The target is RimM, a bacterial ribosome maturation factor. The site on it combines an exposed strand edge, nonpolar side chains and several polar loops, and the binder is a 73-residue miniprotein.

Target sequence: MEPALRCGGSLVEIGRIVNRHGIRGEVRMLPHNPESTTVDTLESVLLRAADASVERRRVLGRRRHKRFLLLRLEGCETADDAEALVGRAVCITKDELPPRQPHEAYHVELIGCTVRTDTGDVLGTVREVLVTGSNDVCVVTGGAREHLIPLIADVVVRLDVAAGEVVIRPLPGLLDA

Starting binder: QLRFIRKPESFDPEGAAERREKLSAANPELAKLAEEIGSLPPSSPEYLKTFNLFIRRARRAGLTDNDFQAFFQ

The two are predicted to dock like this:
Amino acid sequence: MEPALRCGGSLVEIGRIVNRHGIRGEVRMLPHNPESTTVDTLESVLLRAADASVERRRVLGRRRHKRFLLLRLEGCETADDAEALVGRAVCITKDELPPRQPHEAYHVELIGCTVRTDTGDVLGTVREVLVTGSNDVCVVTGGAREHLIPLIADVVVRLDVAAGEVVIRPLPGLLDA
Amino acid sequence: QLRFIRKPESFDPEGAAERREKLSAANPELAKLAEEIGSLPPSSPEYLKTFNLFIRRARRAGLTDNDFQAFFQ
Repeated sequence: MEPALRCGGSLVEIGRIVNRHGIRGEVRMLPHNPESTTVDTLESVLLRAADASVERRRVLGRRRHKRFLLLRLEGCETADDAEALVGRAVCITKDELPPRQPHEAYHVELIGCTVRTDTGDVLGTVREVLVTGSNDVCVVTGGAREHLIPLIADVVVRLDVAAGEVVIRPLPGLLDA
Repeated sequence: QLRFIRKPESFDPEGAAERREKLSAANPELAKLAEEIGSLPPSSPEYLKTFNLFIRRARRAGLTDNDFQAFFQ
């Protein structure tokens, strides 16, 4: 199977394989979001190696253990098989993300959206989202200059993921004030 | 009301305090900006300006998401 290579698309990392489990090839996955239910229903996962190569593996069994998810993966039947996968990122495609509420958006869905003000001025495209521990920030490029747009309800007034558009209110201090 | 969902980052709370102390000592101006941000009403003009300045300077200094989180955690 060829790696999943897609222009304009990206894999969403949902956890990492942190250790083997037992002698029959189970692996311990540490999910990035321990409260997510996505991991409970996955039929397959994409494993990304350090060299960015990706392989898909069917999930043959899963069970939760504290903050870990124990996985039985296709073709992973021995402790040596499991050890070879330690360190791999566990990924899905954007299409495999669980449905979100209408007023919610995943950070990965923001990447590539056009950002404009509520008066119509185009600021650029979201290149990345920075996780700050306070308000997270969209890095917007491709316009006249780079903009750092905090994800605050008073700032982000509309989001249309299907159309790839983010509308912001240019509050004082936000844009080169 | 919009909500933005991120996957949790791997974050070591015990290591965060030590990292914050080291980062603050190496970057006293950033530490001061982070304190100001924490005392300002979100969405105020002063908040937006100071937050933007913090992020710009921190990125210019080569700091990343884990470093930002240490300043605010």

No experiment stands behind the structures or binding outcomes here; both are predictions. Each candidate is built from the running best, initially the starting binder, and compared with it. Changed residues are the binder's, and the residues they contact are the target's.

## Candidate 1

Q: I5 in the binder's strand packs on E104 and Y106. In helix 3, P45 touches P172, while N52 and I55 meet L148. What follows from I5→Y, P45→V, N52→A and I55→L?

A: Predicted affinity decreases sharply, and the starting binder stays. No reliable bound structure emerges, so contacts cannot identify the cause.

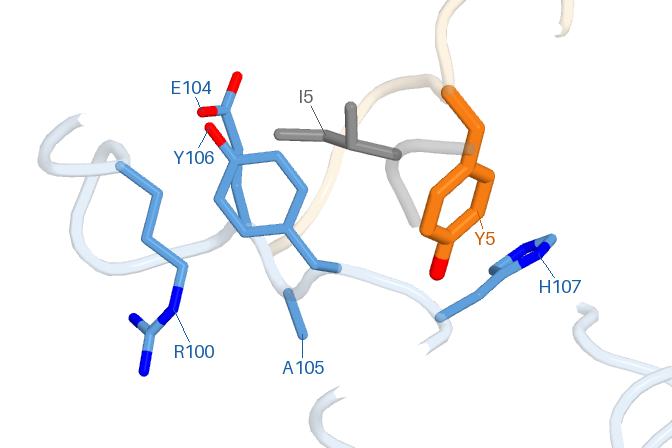
I5→Y is overlaid on the starting pose near E104 and Y106, with the old side chain gray, the new orange and target residues blue. Dashes in these pictures mark polar contacts in a single prediction; the text follows the consensus of the predictions, so the two can differ.

## Candidate 2

Q: F51 in helix 3 packs on T132, N135, V137 and P150. R56 touches L148 near positively charged R145, and terminal Q73 grazes G133. How do F51→D, R56→Q and Q73→L fare?

A: Predicted binding is greatly reduced, and the changes are dropped. D51 only hydrogen-bonds to S134, Q56 brushes L148, and L73 finds no lasting partner. One polar bond probably cannot replace the ring's broad packing.

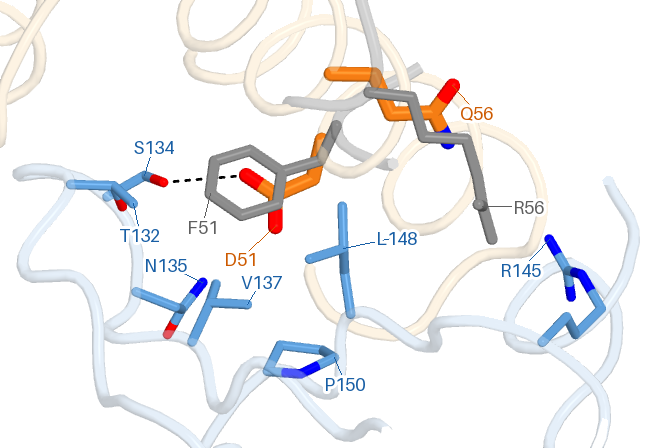
F51→D and R56→Q are shown with T132, S134, V137 and L148.

## Candidate 3

Q: R3 in the strand pairs its backbone with H103 and A105 and forms a salt bridge with E104. Loop residues E9 and S44 touch V131 and, faintly, P172; R56 meets L148. What about R3→M, E9→F, S44→L and R56→W?

A: This is a much poorer predicted binder and is set aside. M3 keeps only the A105 backbone bond, and the other new side chains make little or no contact. Added grease seems useless without a surface to bury it against.

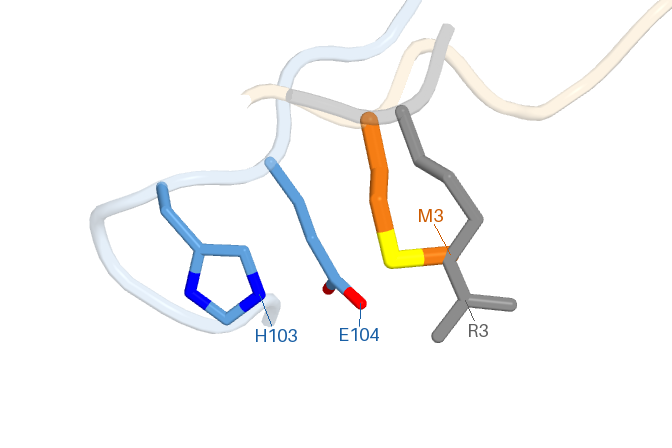
R3→M is shown with H103 and E104.

## Candidate 4

Q: I5 pairs its backbone with A105 and H107. In the following loop, P8 packs on H32 and N33 and E9 on V131, while P45 touches P172. What do I5→L, P8→A, E9→P and P45→E do?

A: Predicted affinity increases, making this the running best. L5 preserves the pairing and adds packing on A105. A8 takes over V131, P9 grazes H32, and E45 keeps P172 despite the nearby negative charge of D176. Leucine may fit the strand edge more closely, but no change is tested alone.

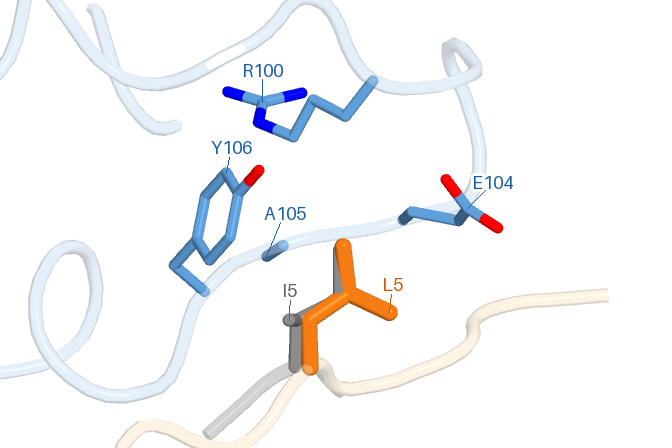
I5→L is shown with E104, A105 and Y106.

## Candidate 5

Q: L2, just before the strand, packs on H103, V156, R158 and L159, while R3 and L5 pair along H103 to H107. What happens with L2→K, R3→L and L5→M?

A: The combination is expected to reduce affinity and is not kept. K2 and L3 make only glancing contacts, and M5 retains A105 and Y106 but loses the H107 bond. The strand probably loosens as both packing and backbone bonds go.

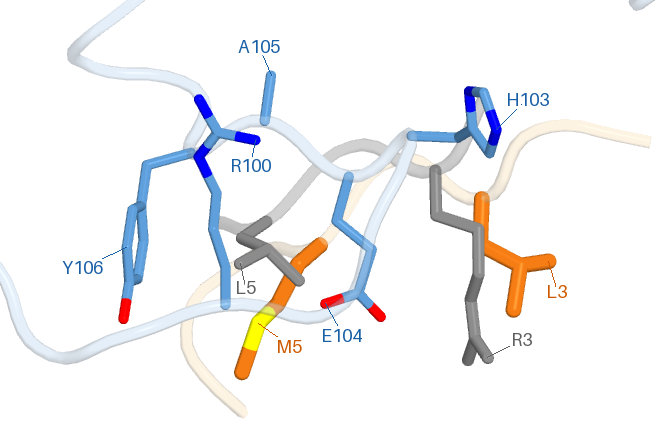
L5→M and R3→L are shown with H103, E104, A105 and Y106.

## Candidate 6

Q: Loop residues A8 and S10 touch V131 and P34, and L48 in helix 3 packs on L171, G173 and L174. How does the binder take A8→F, S10→Q and L48→A?

A: Predicted affinity decreases steeply, so the running best stands. F8 moves to V12 and I14, Q10 has no steady partner, and A48 just reaches L174. Alanine is probably too short for this nonpolar patch, though the loop changes may also contribute.

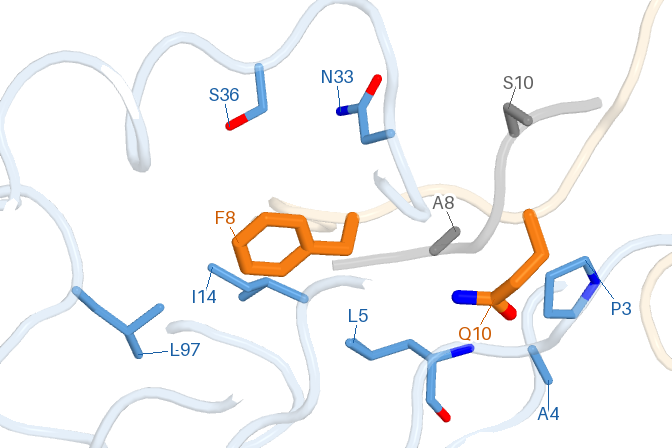
A8→F and S10→Q are shown near I14, N33 and S36, with the old binder overlaid on the new pose.

## Candidate 7

Q: L5 lies on E104 to Y106, F51 on T132, S134, N135, V137 and P150, and F68 in helix 4 on L130 and T132. What comes of L5→I, F51→N and F68→Q?

A: Predicted binding is reduced, and the candidate is discarded. I5 keeps the backbone pairing but loses A105 packing. N51 skims S134 and V137, and Q68 loses steady contact. Small polar amides likely cover this surface less well than rings.

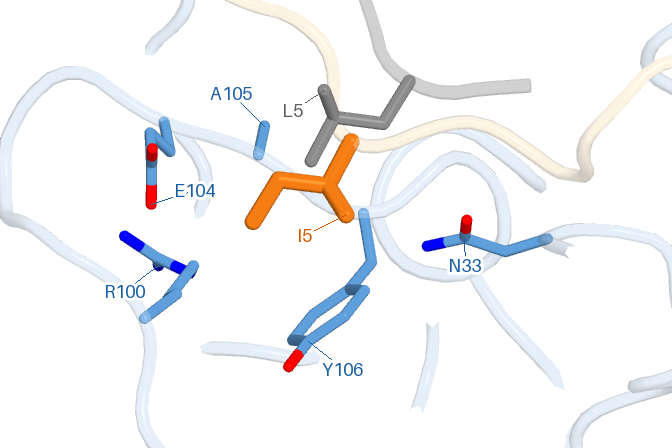
L5→I is shown with E104, A105 and Y106.

## Candidate 8

Q: F4 in the strand packs on L110, L151 and V156, and K49 in helix 3 on G173. In helix 4, D65 touches L130 and hydrogen-bonds to the V131 backbone, while F72 covers G133 and S134. What of F4→L, K49→Y, D65→F and F72→V?

A: These are expected to reduce affinity greatly and go no further. L4 keeps only L151, Y49 has no stable contact, and V72 shifts to T132. F65 packs on L130 and V139 but cannot make the hydrogen bond. Binder F51 also loses packing, suggesting a wider disturbance.

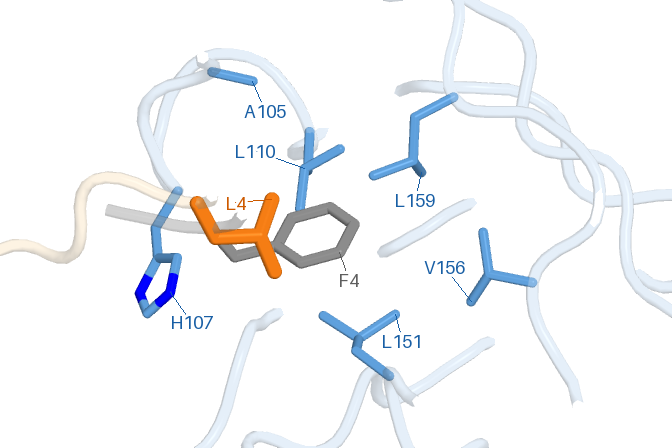
F4→L is shown with L110, L151 and V156.

## Candidate 9

Q: L5 sits on the target's strand edge, A8 on V131, L48 on L171 to L174, and F68 on L130 and T132. Where do L5→Y, A8→S, L48→A and F68→R lead?

A: Predicted binding is severely reduced, leaving the running best in place. The model cannot place the binder with confidence. Both candidates with Y5 share this result, but their other changes prevent blaming tyrosine alone.

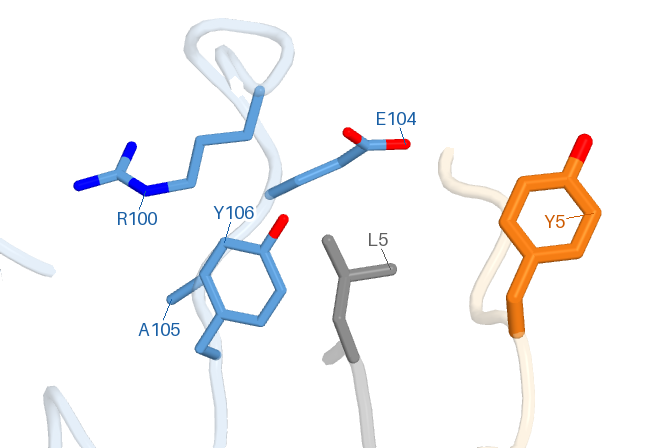
L5→Y is overlaid on the earlier pose beside E104, A105 and Y106.

## Candidate 10

Q: Along helix 3, E45 touches P172 near D176, Y47 hydrogen-bonds to N135, and F51 packs around V137 and P150. What is the effect of E45→R, Y47→F and F51→M?

A: The result is a far poorer predicted binder, with no dependable pose, and is rejected. Losing Y47's hydroxyl and F51's ring may outweigh any relief of repulsion from D176, though no contacts confirm this.

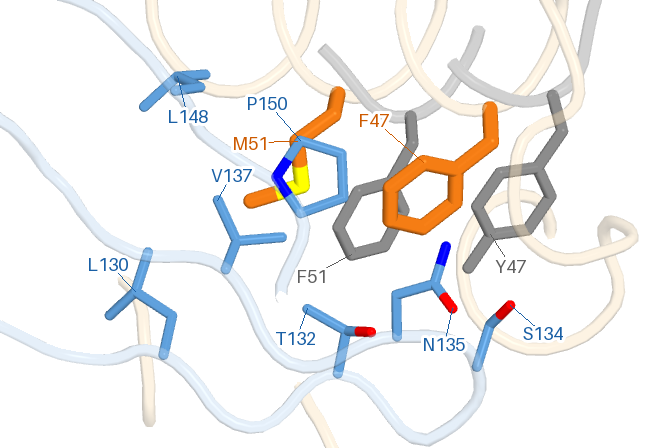
F51→M and Y47→F are shown with T132, N135, V137 and P150.

## Candidate 11

Q: Terminal Q1 grazes H103, F4 packs on L110, L151 and V156, loop residue S43 hydrogen-bonds to D154, and N52 touches L148. How do Q1→M, F4→L, S43→K and N52→E perform?

A: Predicted affinity decreases markedly, and nothing is carried forward. Lysine might seem a natural partner for D154, but the binding mode is too uncertain to show such a pair or explain the loss.

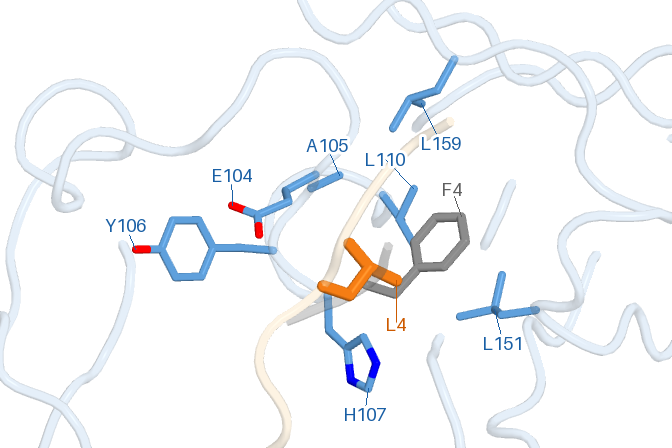
F4→L is overlaid on the earlier pose among L110, L151 and L159.

## Candidate 12

Q: S43 bonds to D154. In helix 3, F51 packs around V137, I55 touches L148, and R59 rests on V139 while forming salt bridges with E128 and E146. What follows S43→R, F51→W, I55→S and R59→F?

A: A large reduction in binding is predicted, so the running best holds. No trustworthy pose is found. Phenylalanine cannot form R59's salt bridges, and tryptophan may crowd position 51, but these are only inferences.

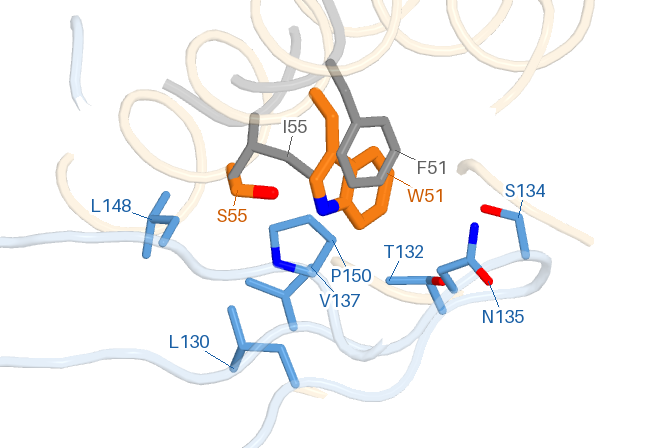
F51→W and I55→S are shown with T132, V137, L148 and P150.

## Candidate 13

Q: F4 sits among nonpolar side chains, S43 bonds to D154, and D65 and Q69 hold helix 4 against L130 to G133. What results from F4→K, S43→E, D65→P and Q69→R?

A: Predicted affinity decreases drastically, and these changes are abandoned. Without a credible pose the cause stays open: K4 could bury a charge, E43 could repel D154, and P65 could distort its helix.

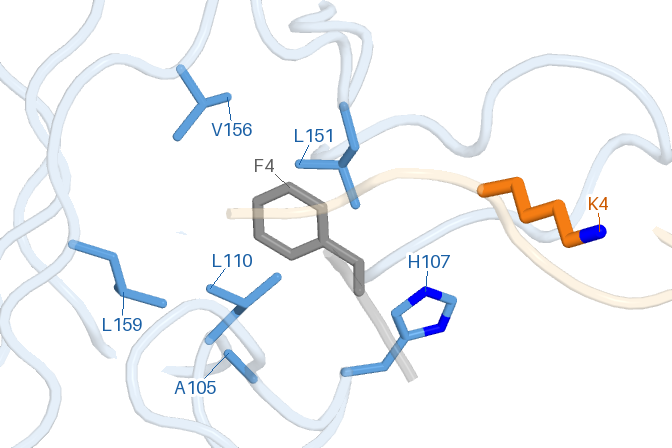
F4→K is overlaid on the earlier pose among L110, L151 and V156.

## Candidate 14

Q: F4 packs on L110, L151 and V156, L5 pairs with A105 and H107, F51 lies around V137, and F72 covers G133 and S134. What do F4→E, L5→F, F51→T and F72→K bring?

A: This is a poorer predicted binder and is not adopted. E4 leaves the nonpolar patch, while F5 packs on I14, T38 and Y106 without its backbone bonds. T51 barely reaches V137, and K72 has no lasting contact. The strand appears to slip out of position.

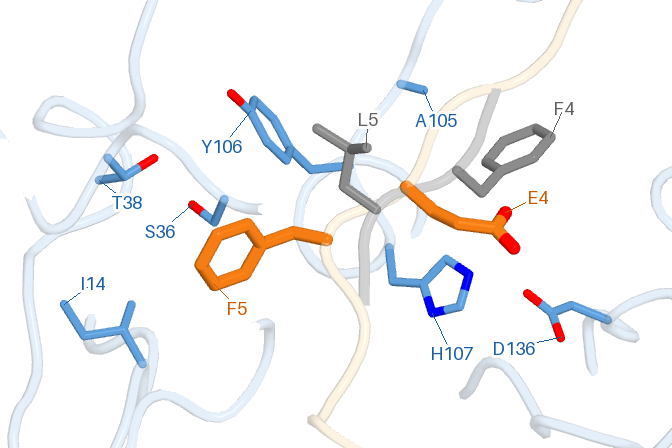
L5→F and F4→E are shown with I14, T38, Y106 and H107, with the old binder overlaid on the new pose.

## Candidate 15

Q: After the strand, R6 packs on H107 and V131, bonds to N33 and forms a salt bridge with D136. K7 bonds to S36 and touches Y106, while loop residue P42 has no steady partner. What about R6→S, K7→T and P42→E?

A: Predicted binding is improved, and this becomes the running best. S6 gives up the salt bridge and makes only light contacts. T7 packs on V12 and Y106 and bonds through its backbone to H32, and E42 hydrogen-bonds to N135. Shorter side chains may let the loop settle, though E42 could equally account for the gain.

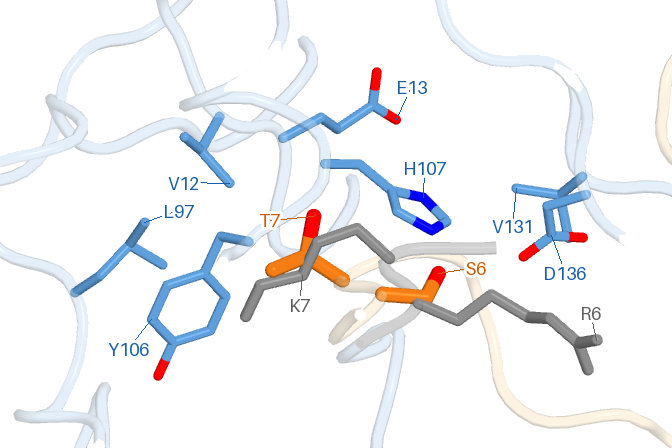
K7→T and R6→S are shown with V12, Y106, H107 and D136.

## Candidate 16

Q: Q1 grazes H103, F4 packs on L110, L151 and V156, S6 brushes H107 and V131, and D65 bonds to the V131 backbone. How do Q1→H, F4→V, S6→L and D65→W compare?

A: They are expected to reduce affinity substantially and are left behind. H1 still grazes H103, and L6 gains packing and a backbone bond to N33. However, V4 loses V156, W65 packs on V131 without the hydrogen bond, and binder T7 loses its H32 bond. These losses plausibly outweigh the added packing.

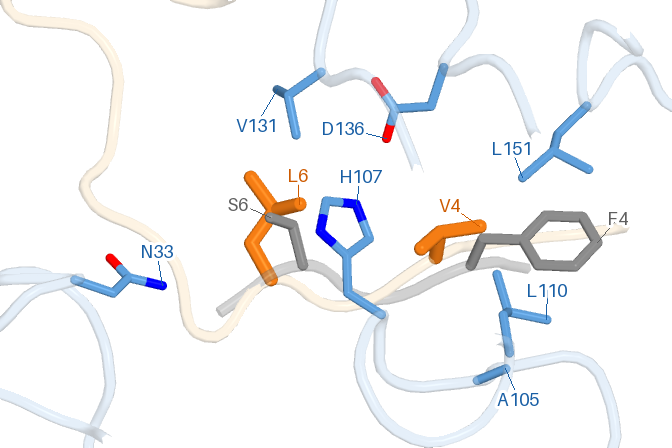
F4→V and S6→L are shown with N33, H107, L110, V131 and L151.

## Candidate 17

Q: F4 touches L110, L151 and V156, S43 bonds to D154, and L48 packs on L171, G173 and L174. What happens with F4→L, S43→P and L48→I?

A: Predicted affinity decreases, so the running best is retained. L4 keeps L110 but trades L151 and V156 for A105, H107 and L159. P43 packs on D154 and L171 without a hydrogen bond, and I48 loses G173. Even similar nonpolar side chains seem to fit differently here.

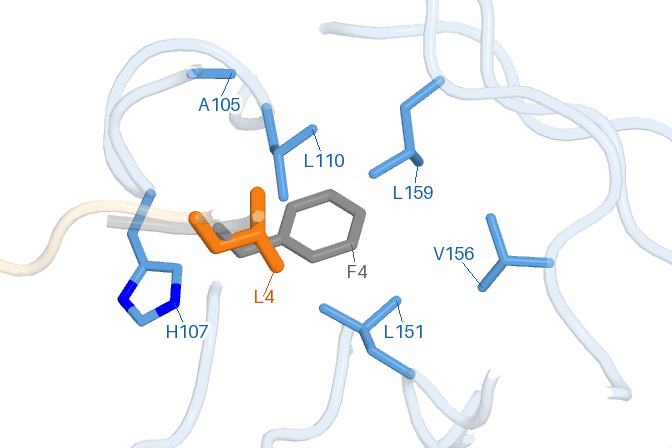
F4→L is shown with L110, L151, V156 and L159.

## The resulting design

The best predicted binder is candidate 15, which has a confidently modelled interface and carries I5→L, R6→S, K7→T, P8→A, E9→P, P42→E and P45→E.

Final sequence: QLRFLSTAPSFDPEGAAERREKLSAANPELAKLAEEIGSLPESSEEYLKTFNLFIRRARRAGLTDNDFQAFFQ

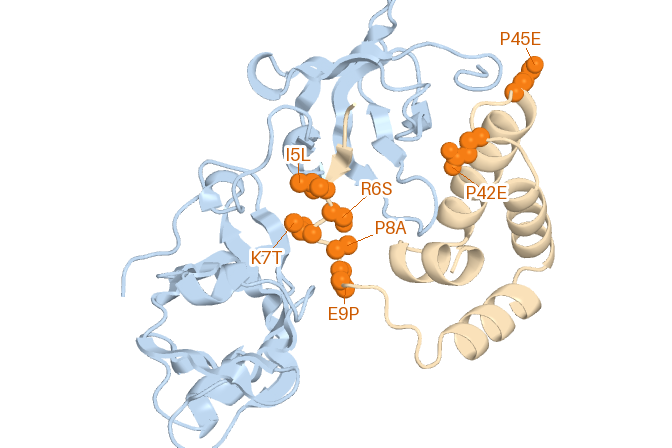
The final complex shows the target in pale blue, the binder in pale orange and side chains differing from the start as orange spheres.

## What this target wants

Because changes always come in groups, single-position preferences remain inferences. The predictions favor a binder strand whose positions 3 and 5 pair with target H103 to H107, with arginine at 3 facing E104 and leucine at 5. Binder L2 and F4 supply nonpolar packing on target L110, L151, V156 and L159, and compact residues suit positions 6 to 8.

In the binder's helices, the predictions favor leucine at 48 against target L171 and L174, and phenylalanine at 51 and 68 against L130, T132, V137 and P150. Polar contacts complete the fit: binder E42 and Y47 with target N135, S43 with D154, R59 with E128 and E146, and D65 with the V131 backbone.

The predictions argue against replacing binder F4 or F51, shortening L48, putting a ring at position 5, or trading the hydrogen bonds of S43 and D65 for bulk.